Client: The target is a DUF86 domain-containing protein from Sphingobacteriaceae: MSDDIENLPVYQKAKEILILAKHICESLKEDGQKEHIEHQILSNAMIISAKIAGAVGCDLYSLKMENLVKIKFAVREMFEGILFARLIKINPNDYVQLMRTAIEEFRLEYVKWIRTFSQADDLKDDWAIRYVIDKTDDFDVKMVSNDDRIPNPDDPDSRWFDWDDEDL

The starting minibinder is: MKSVEELKKIVKEEFPIFIEVLGEETVDALLSILKKDIKAYKLFAKRAISKVKDKDLRRELADNAKLIVKEYKR

Predicted starting complex, target first:
Amino acid sequence: MSDDIENLPVYQKAKEILILAKHICESLKEDGQKEHIEHQILSNAMIISAKIAGAVGCDLYSLKMENLVKIKFAVREMFEGILFARLIKINPNDYVQLMRTAIEEFRLEYVKWIRTFSQADDLKDDWAIRYVIDKTDDFDVKMVSNDDRIPNPDDPDSRWFDWDDEDL
Amino acid sequence: MKSVEELKKIVKEEFPIFIEVLGEETVDALLSILKKDIKAYKLFAKRAISKVKDKDLRRELADNAKLIVKEYKR
């Protein structure tokens, strides 16, 4: 059994996005456009996870990259749905900042992940599209994860935020 | 359990730093999630707090987040 995808950080962040997207949709007020907005938010949130799985299952670089591009579109479309719900005021609470944070953490893992792809088994695209991953550090993962401004790794956020028996 | 309105009042009165640092919009969203799903609240509160650079402030916010859950359940 090969369940490596559940240990893949980018997949874990995608599932967190889906959890938040579900809560956002459940919170929407009744409105003539509610069903369309829910579909735009939820279907695109699910596509993110599905296309990560698709890319993991592909051996060819170009096919992996097709899945990766679809992920970017899905994130954008999902977020547009959330913004539209706010615009027409059917969102009782503003989830935009929580989703921005979730998307940024996903983007960081996405960038780390795609840089691991091998181009050795690539096929020339008959439609004249070429995929290039920018491997420079100009806008990338190190600036956000910041090495020198985070004092040490002995204080992982998950441990200090773990609930104990007192949370009955 | 406390209502969402009671909880928002408690947070504003007893945990003002939680709102000052995370922002009122973020806190309102977190409290609405807490009412429905404590596990999701824990997840998204942790992520919001994780963006705070000051380590001591992160610890204070995490303690506030736990106390907010206890107040909700009381």
């Amino acid at each position: 059994m090969s369940d490596d995808i559940e240990n893949l950080p980018v997949y874990q962040k995608a599932k967190e996005i889906l959890i938040l997207a579900k809560h956002i949709c459940e919170s929407l007020k009744e409105d003539g456009q509610k069903e369309h907005i829910e579909h735009q938010i939820l279907s695109n949130a699910m596509i993110i996870s599905a296309k990560i799985a698709g890319a993991v299952g592909c051996d060819l670089y170009s096919l992996k990259m097709e899945n990766l591009v679809k992920i970017k579109f899905a994130v954008r479309e999902m977020f547009e749905g959330i913004l539209f719900a706010r615009l027409i005021k059917i969102n009782p609470n503003d989830y935009v900042q929580l989703m921005r944070t979730a998307i940024e953490e996903f983007r960081l893992e996405y960038v780390k992940w795609i840089r691991t792809f091998s181009q050795a088994d690539d096929l020339k695209d008959d439609w004249a599209i070429r995929y290039v991953i920018d491997k420079t550090d100009d806008f990338d993962v190190k600036m956000v994860s910041n090495d020198d401004r985070i004092p040490n790794p002995d204080d992982p956020d998950s441990r200090w935020f773990d609930w104990d028996d007192e949370d009955l | 359990m406390k209502s969402v309105e009671e909880l928002k009042k408690i947070v504003k009165e007893e945990f003002p730093i939680f709102i000052e640092v995370l922002g009122e919009e973020t806190v309102d969203a977190l409290l609405s999630i807490l009412k429905k799903d404590i596990k999701a609240y824990k997840l998204f509160a942790k992520r919001a707090i994780s963006k705070v650079k000051d380590k001591d402030l992160r610890r204070e916010l995490a303690d506030n987040a736990k106390l907010i859950v206890k107040e909700y359940k009381r």

Consultant: All structures and outcomes here are computed predictions, with no confirmation by experiment.

Client: The first candidate is Arg47→Lys in binder helix 4. The starting design has no reliable placement, so Arg47's contacts are unknown. Is it worth pursuing?

Consultant: Yes, predicted binding is far better, and it becomes the baseline. Lys47 forms salt bridges with target Glu16 and Glu105 and touches Ala102, despite the target's Lys13 nearby. Arginine is also positive, so lysine's slimmer tip may be what fits.

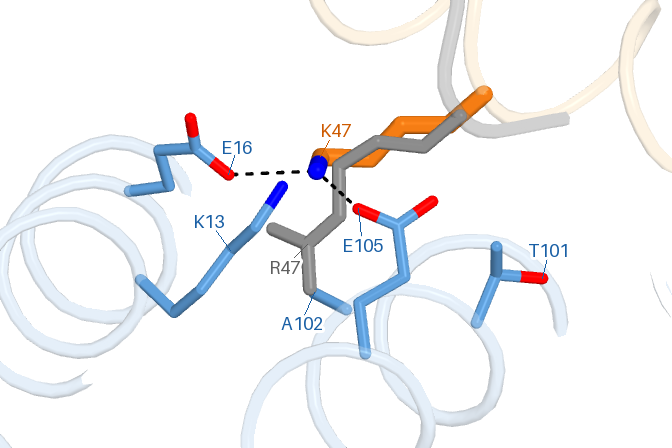
Arg47→Lys, with the old side chain gray, the new one orange, and target Lys13, Glu16, Ala102 and Glu105 blue. Throughout, dashed lines are the polar contacts of just the one model drawn; a bond that most other predictions lack is treated as absent in the text.

Client: Ser50, in helix 4, grazes target Ile150 and Pro151. Is Ser50→Ala going to bind worse?

Consultant: No, about equally in the predictions, so the baseline stays. Alanine still grazes Pro151, suggesting the hydroxyl contributes little.

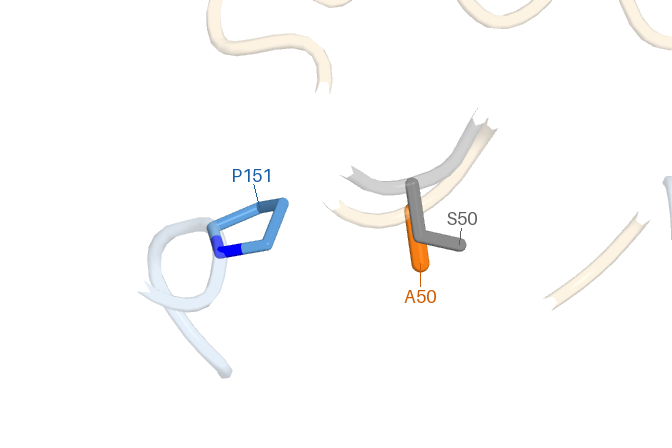
Ser50→Ala beside target Pro151.

Client: In helix 3, Glu25 lies against target Asp94, and Ala29 against Tyr95. Does Glu25→Lys with Ala29→Gly weaken the interaction?

Consultant: Yes, the modelled interaction weakens greatly, and both are dropped. Lys25 gains a salt bridge to Asp94 but approaches the target's positive Arg86, while Gly29 only brushes Tyr95 and its neighbours. Glycine may cost packing and helix stability, though the two effects cannot be separated.

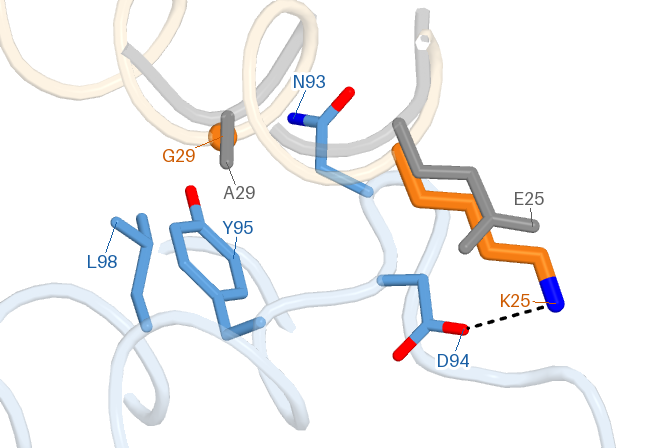
Ala29→Gly and Glu25→Lys with target Asn93, Asp94, Tyr95 and Leu98.

Client: Tyr41 in helix 4 rests on target Trp163, and Ala62 in helix 5 on Phe161. Is Tyr41→Asn with Ala62→Phe worth pursuing?

Consultant: No, it is predicted to bind worse, so the baseline holds. Asn41 makes no lasting contact, Phe62 meets target Trp160 instead, and binder Asp37 loses its hydrogen bond to target His23. The pair probably fits this aromatic patch less well.

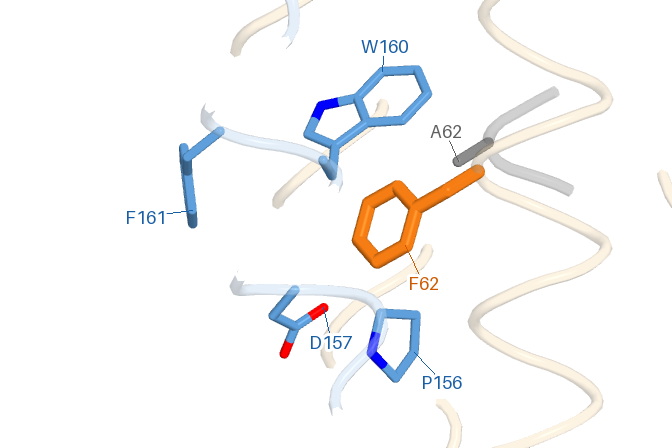
Ala62→Phe with target Pro156, Asp157, Trp160 and Phe161.

Client: Phe44, in helix 4, contacts target Ile19 and Leu20. Will Phe44→Tyr bind worse?

Consultant: No, computed binding is about equal, and the baseline is unchanged. Tyr44 hydrogen-bonds to the target's Glu16 backbone and sits against Leu20, Leu98 and Ala102. The new bond may merely repay the cost of burying a hydroxyl.

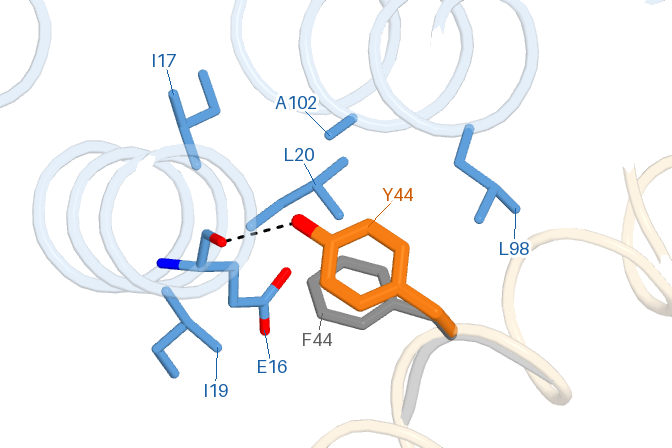
Phe44→Tyr among target Glu16, Ile19, Leu20, Leu98 and Ala102.

Client: Ala48, a turn along, skims target Leu98. Does combining Phe44→Tyr with Ala48→Met weaken the interaction?

Consultant: No, the predicted interaction tightens, and both enter the baseline. Tyr44 makes the contacts just described, while Met48 lies against target Leu98 and Thr101. Since tyrosine alone changes little, methionine's longer nonpolar chain probably supplies the gain, at least alongside Tyr44.

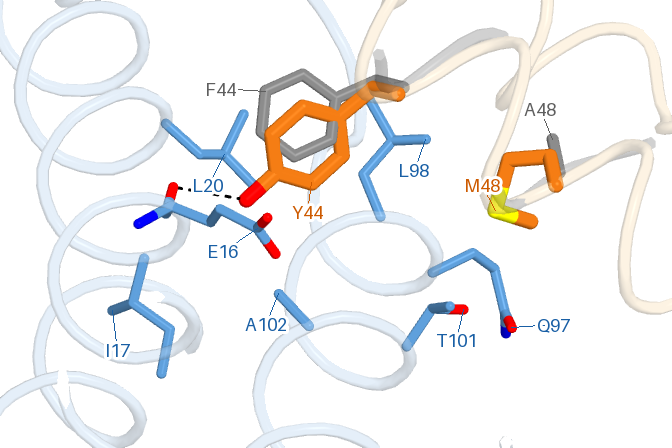
Phe44→Tyr and Ala48→Met with target Glu16, Leu20, Leu98, Thr101 and Ala102.

Client: Lys47 bridges target Glu16 and Glu105. Is Lys47→Leu worth pursuing?

Consultant: No, expected binding is far worse, so lysine stays. The binder has no dependable placement, plausibly because leucine cannot pair with either carboxylate.

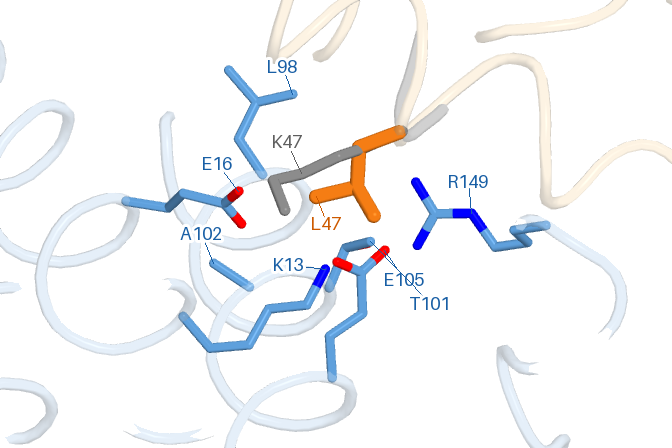
Lys47→Leu, overlaid on the baseline's pose, with target Lys13, Glu16 and Glu105.

Client: Ile33 in helix 3 contacts target His23 and Tyr95, Tyr41 now grazes Trp163, and Arg59 in helix 5 pairs with Asp157. Will Ile33→Val, Tyr41→Leu and Arg59→Lys together bind worse?

Consultant: Yes, far worse by prediction, and none is kept. No reliable arrangement emerges, so contacts cannot identify the cause. Each side chain shrinks, which may loosen several spots at once.

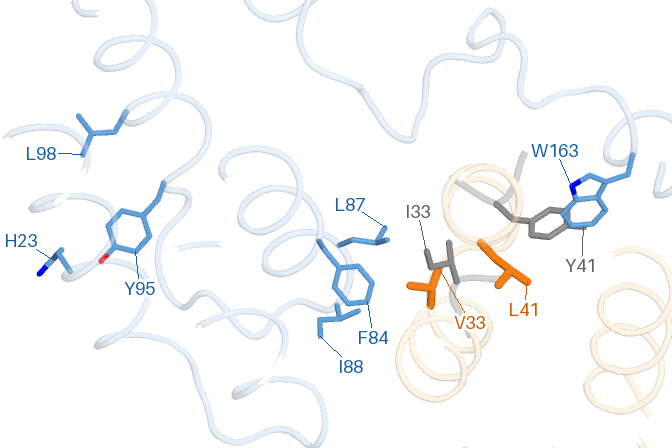
Ile33→Val and Tyr41→Leu with target His23, Tyr95 and Trp163.

Client: Binder loop residue Asp37 hydrogen-bonds to target His23. In helix 4, Lys39 touches target Leu168, and Tyr44 sits among Leu20, Leu98 and Ala102. Do Asp37→Glu, Lys39→Glu and Tyr44→Ser weaken the interaction?

Consultant: Yes, the computed interaction weakens sharply, so the baseline stands. The binder's position becomes uncertain. Losing the aromatic ring is a plausible cause, but so is adding negative charge near the target's acidic tail.

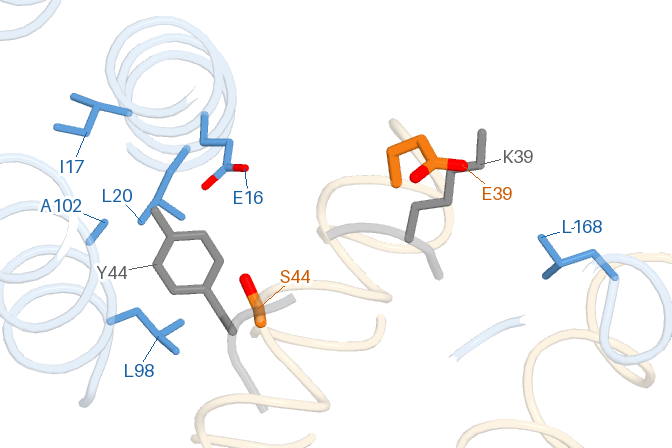
Tyr44→Ser and Lys39→Glu with target Glu16, Leu20, Leu98, Ala102 and Leu168.

Client: In this baseline, Ser50 has no consistent target contact. Is Ser50→Ala worth pursuing here?

Consultant: Not for binding, which is predicted to be essentially unchanged, so serine stays. Alanine rests against target Pro151, apparently too small a contact to matter.

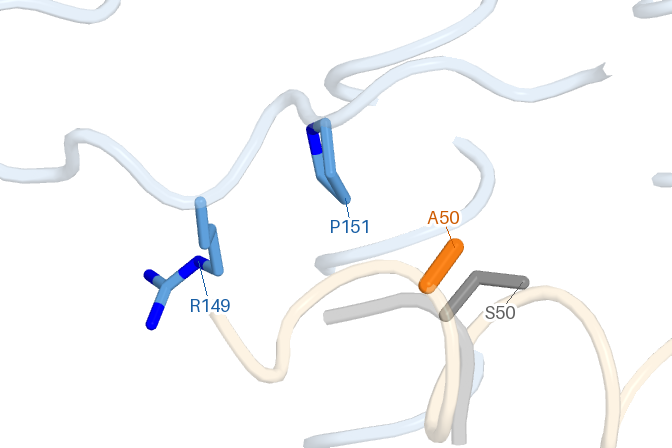
Ser50→Ala with target Arg149 and Pro151.

Client: Ala40 in helix 4 brushes target Ile19 and His23. In helix 5, Ala65 skims target Trp163, while Lys66 lies against it and hydrogen-bonds to Trp160's backbone. Will Ala40→Arg, Ala65→Ile and Lys66→Ala bind worse?

Consultant: Yes, modelled binding is far worse, and all are discarded. No trustworthy complex emerges. Larger residues may crowd the two alanine sites, or the lysine's contacts may be missed.

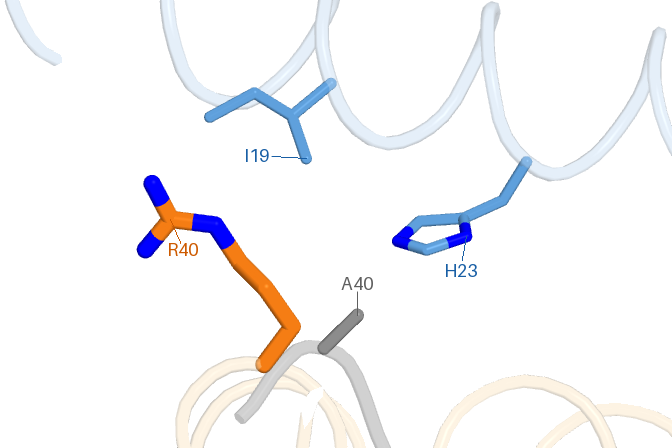
Ala40→Arg beside target Ile19 and His23.

Client: Glu25 touches the target's like-charged Asp94, Ile38 at the start of helix 4 grazes Asp167, and Leu67 in helix 5 has no regular target partner. Do Glu25→Asp, Ile38→Pro and Leu67→Asn weaken the interaction?

Consultant: No, it is predicted to tighten, and all three join the baseline. Asp25 remains against Asp94, Pro38 meets target Leu168, and Asn67 still lacks a partner. Binder Lys42 gains a hydrogen bond to target Trp163's backbone, Arg58 a contact with Trp160, and Lys66 a salt bridge with Asp167. Proline often suits a helix's first turn and may help seat the target's tail, but no single replacement can be credited.

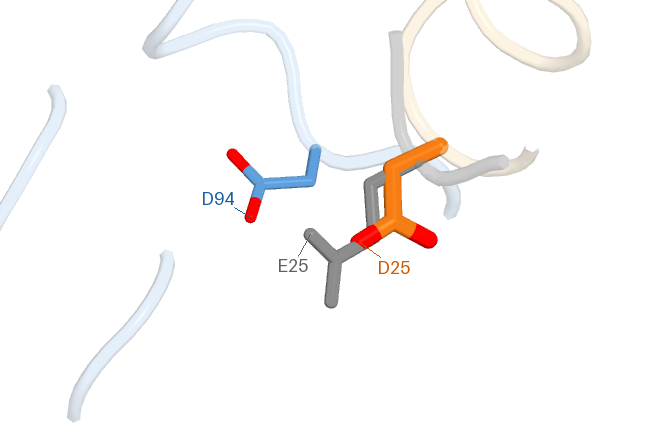
Glu25→Asp beside target Asp94.

Client: Lys36 in helix 3 lightly contacts target His23 and Glu26, and Lys47 still bridges Glu16 and Glu105. Is Lys36→Tyr with Lys47→Glu worth pursuing?

Consultant: No, predicted binding is far worse, so both lysines stay. The binder finds no clear seat. Glu47 would probably repel the two target glutamates, though Tyr36 may contribute.

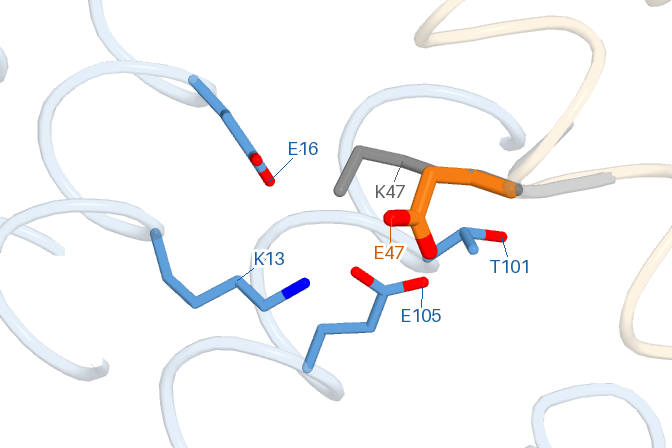
Lys47→Glu, overlaid on the baseline's pose, with target Lys13, Glu16, Thr101 and Glu105.

Client: Will Lys47→Val alone, at that same bridging position, bind worse?

Consultant: Yes, far worse in the predictions, and it is set aside. Placement is again unreliable. Like leucine, valine offers no charge to the glutamates, which likely explains the loss.

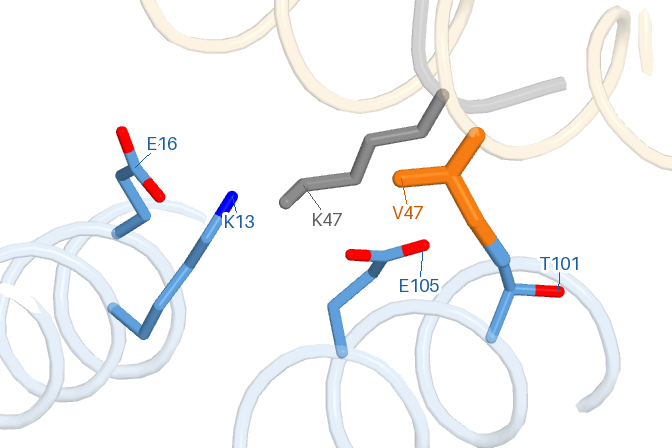
Lys47→Val with target Lys13, Glu16, Thr101 and Glu105.

Client: In helix 4, Leu43 leans on target Glu16, and Met48 on Leu98 and Thr101. Does Leu43→Lys with Met48→Leu weaken the interaction?

Consultant: Yes, the modelled interaction is much weaker, and neither is kept. With no settled arrangement, the cause is unclear. Branched leucine may fit less well than flexible methionine, or Lys43 may disturb the charge pairing around Glu16.

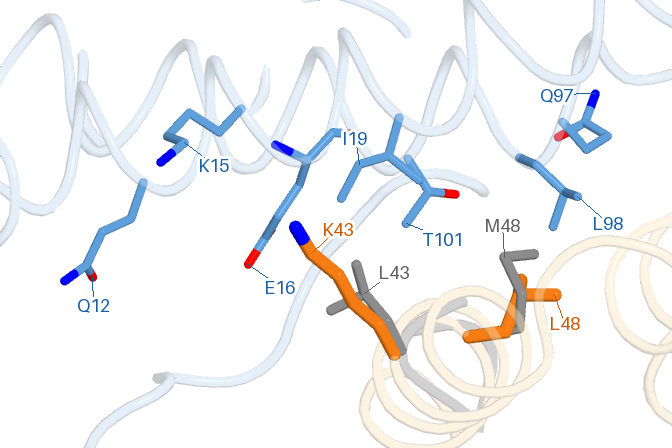
Met48→Leu and Leu43→Lys, overlaid on the baseline's pose, with target Lys15, Glu16, Leu98 and Thr101.

Client: Which design comes out best overall?

Consultant: The one carrying Glu25→Asp, Ile38→Pro, Phe44→Tyr, Arg47→Lys, Ala48→Met and Leu67→Asn. It has a confidently modelled interface and is predicted to bind far better than the start: MKSVEELKKIVKEEFPIFIEVLGEDTVDALLSILKKDPKAYKLYAKKMISKVKDKDLRRELADNAKNIVKEYKR

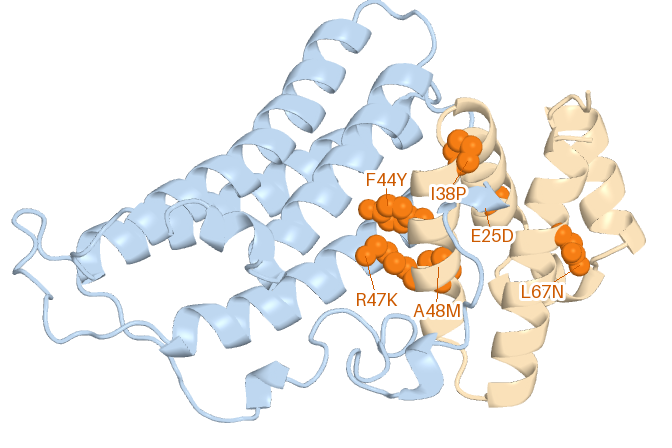
The final complex, with the target pale blue, the binder pale orange, and side chains that differ from the start as orange spheres.

Client: What does this target want from a binder?

Consultant: The predictions most clearly favor lysine at binder position 47, between target Glu16 and Glu105. Beside it, they favor an aromatic ring at 44 and methionine at 48, covering the surface around target Leu20, Leu98 and Thr101.

On one flank, binder Ala29 and Ile33 offer nonpolar surface to target Tyr95, and Asp37 hydrogen-bonds to His23. On the other, binder Pro38, Tyr41, Ile49, Ala62 and Ala65 meet the tail's Trp160, Phe161, Trp163 and Leu168, while binder Lys42, Lys55, Arg58 and Lys66 pair with its aspartates. Position 50 accepts serine or alanine.

The predictions argue against arginine, nonpolar residues and probably acids at 47. They also discourage trimming contact residues or enlarging the alanines at 40, 62 and 65, though that evidence comes only from combined replacements.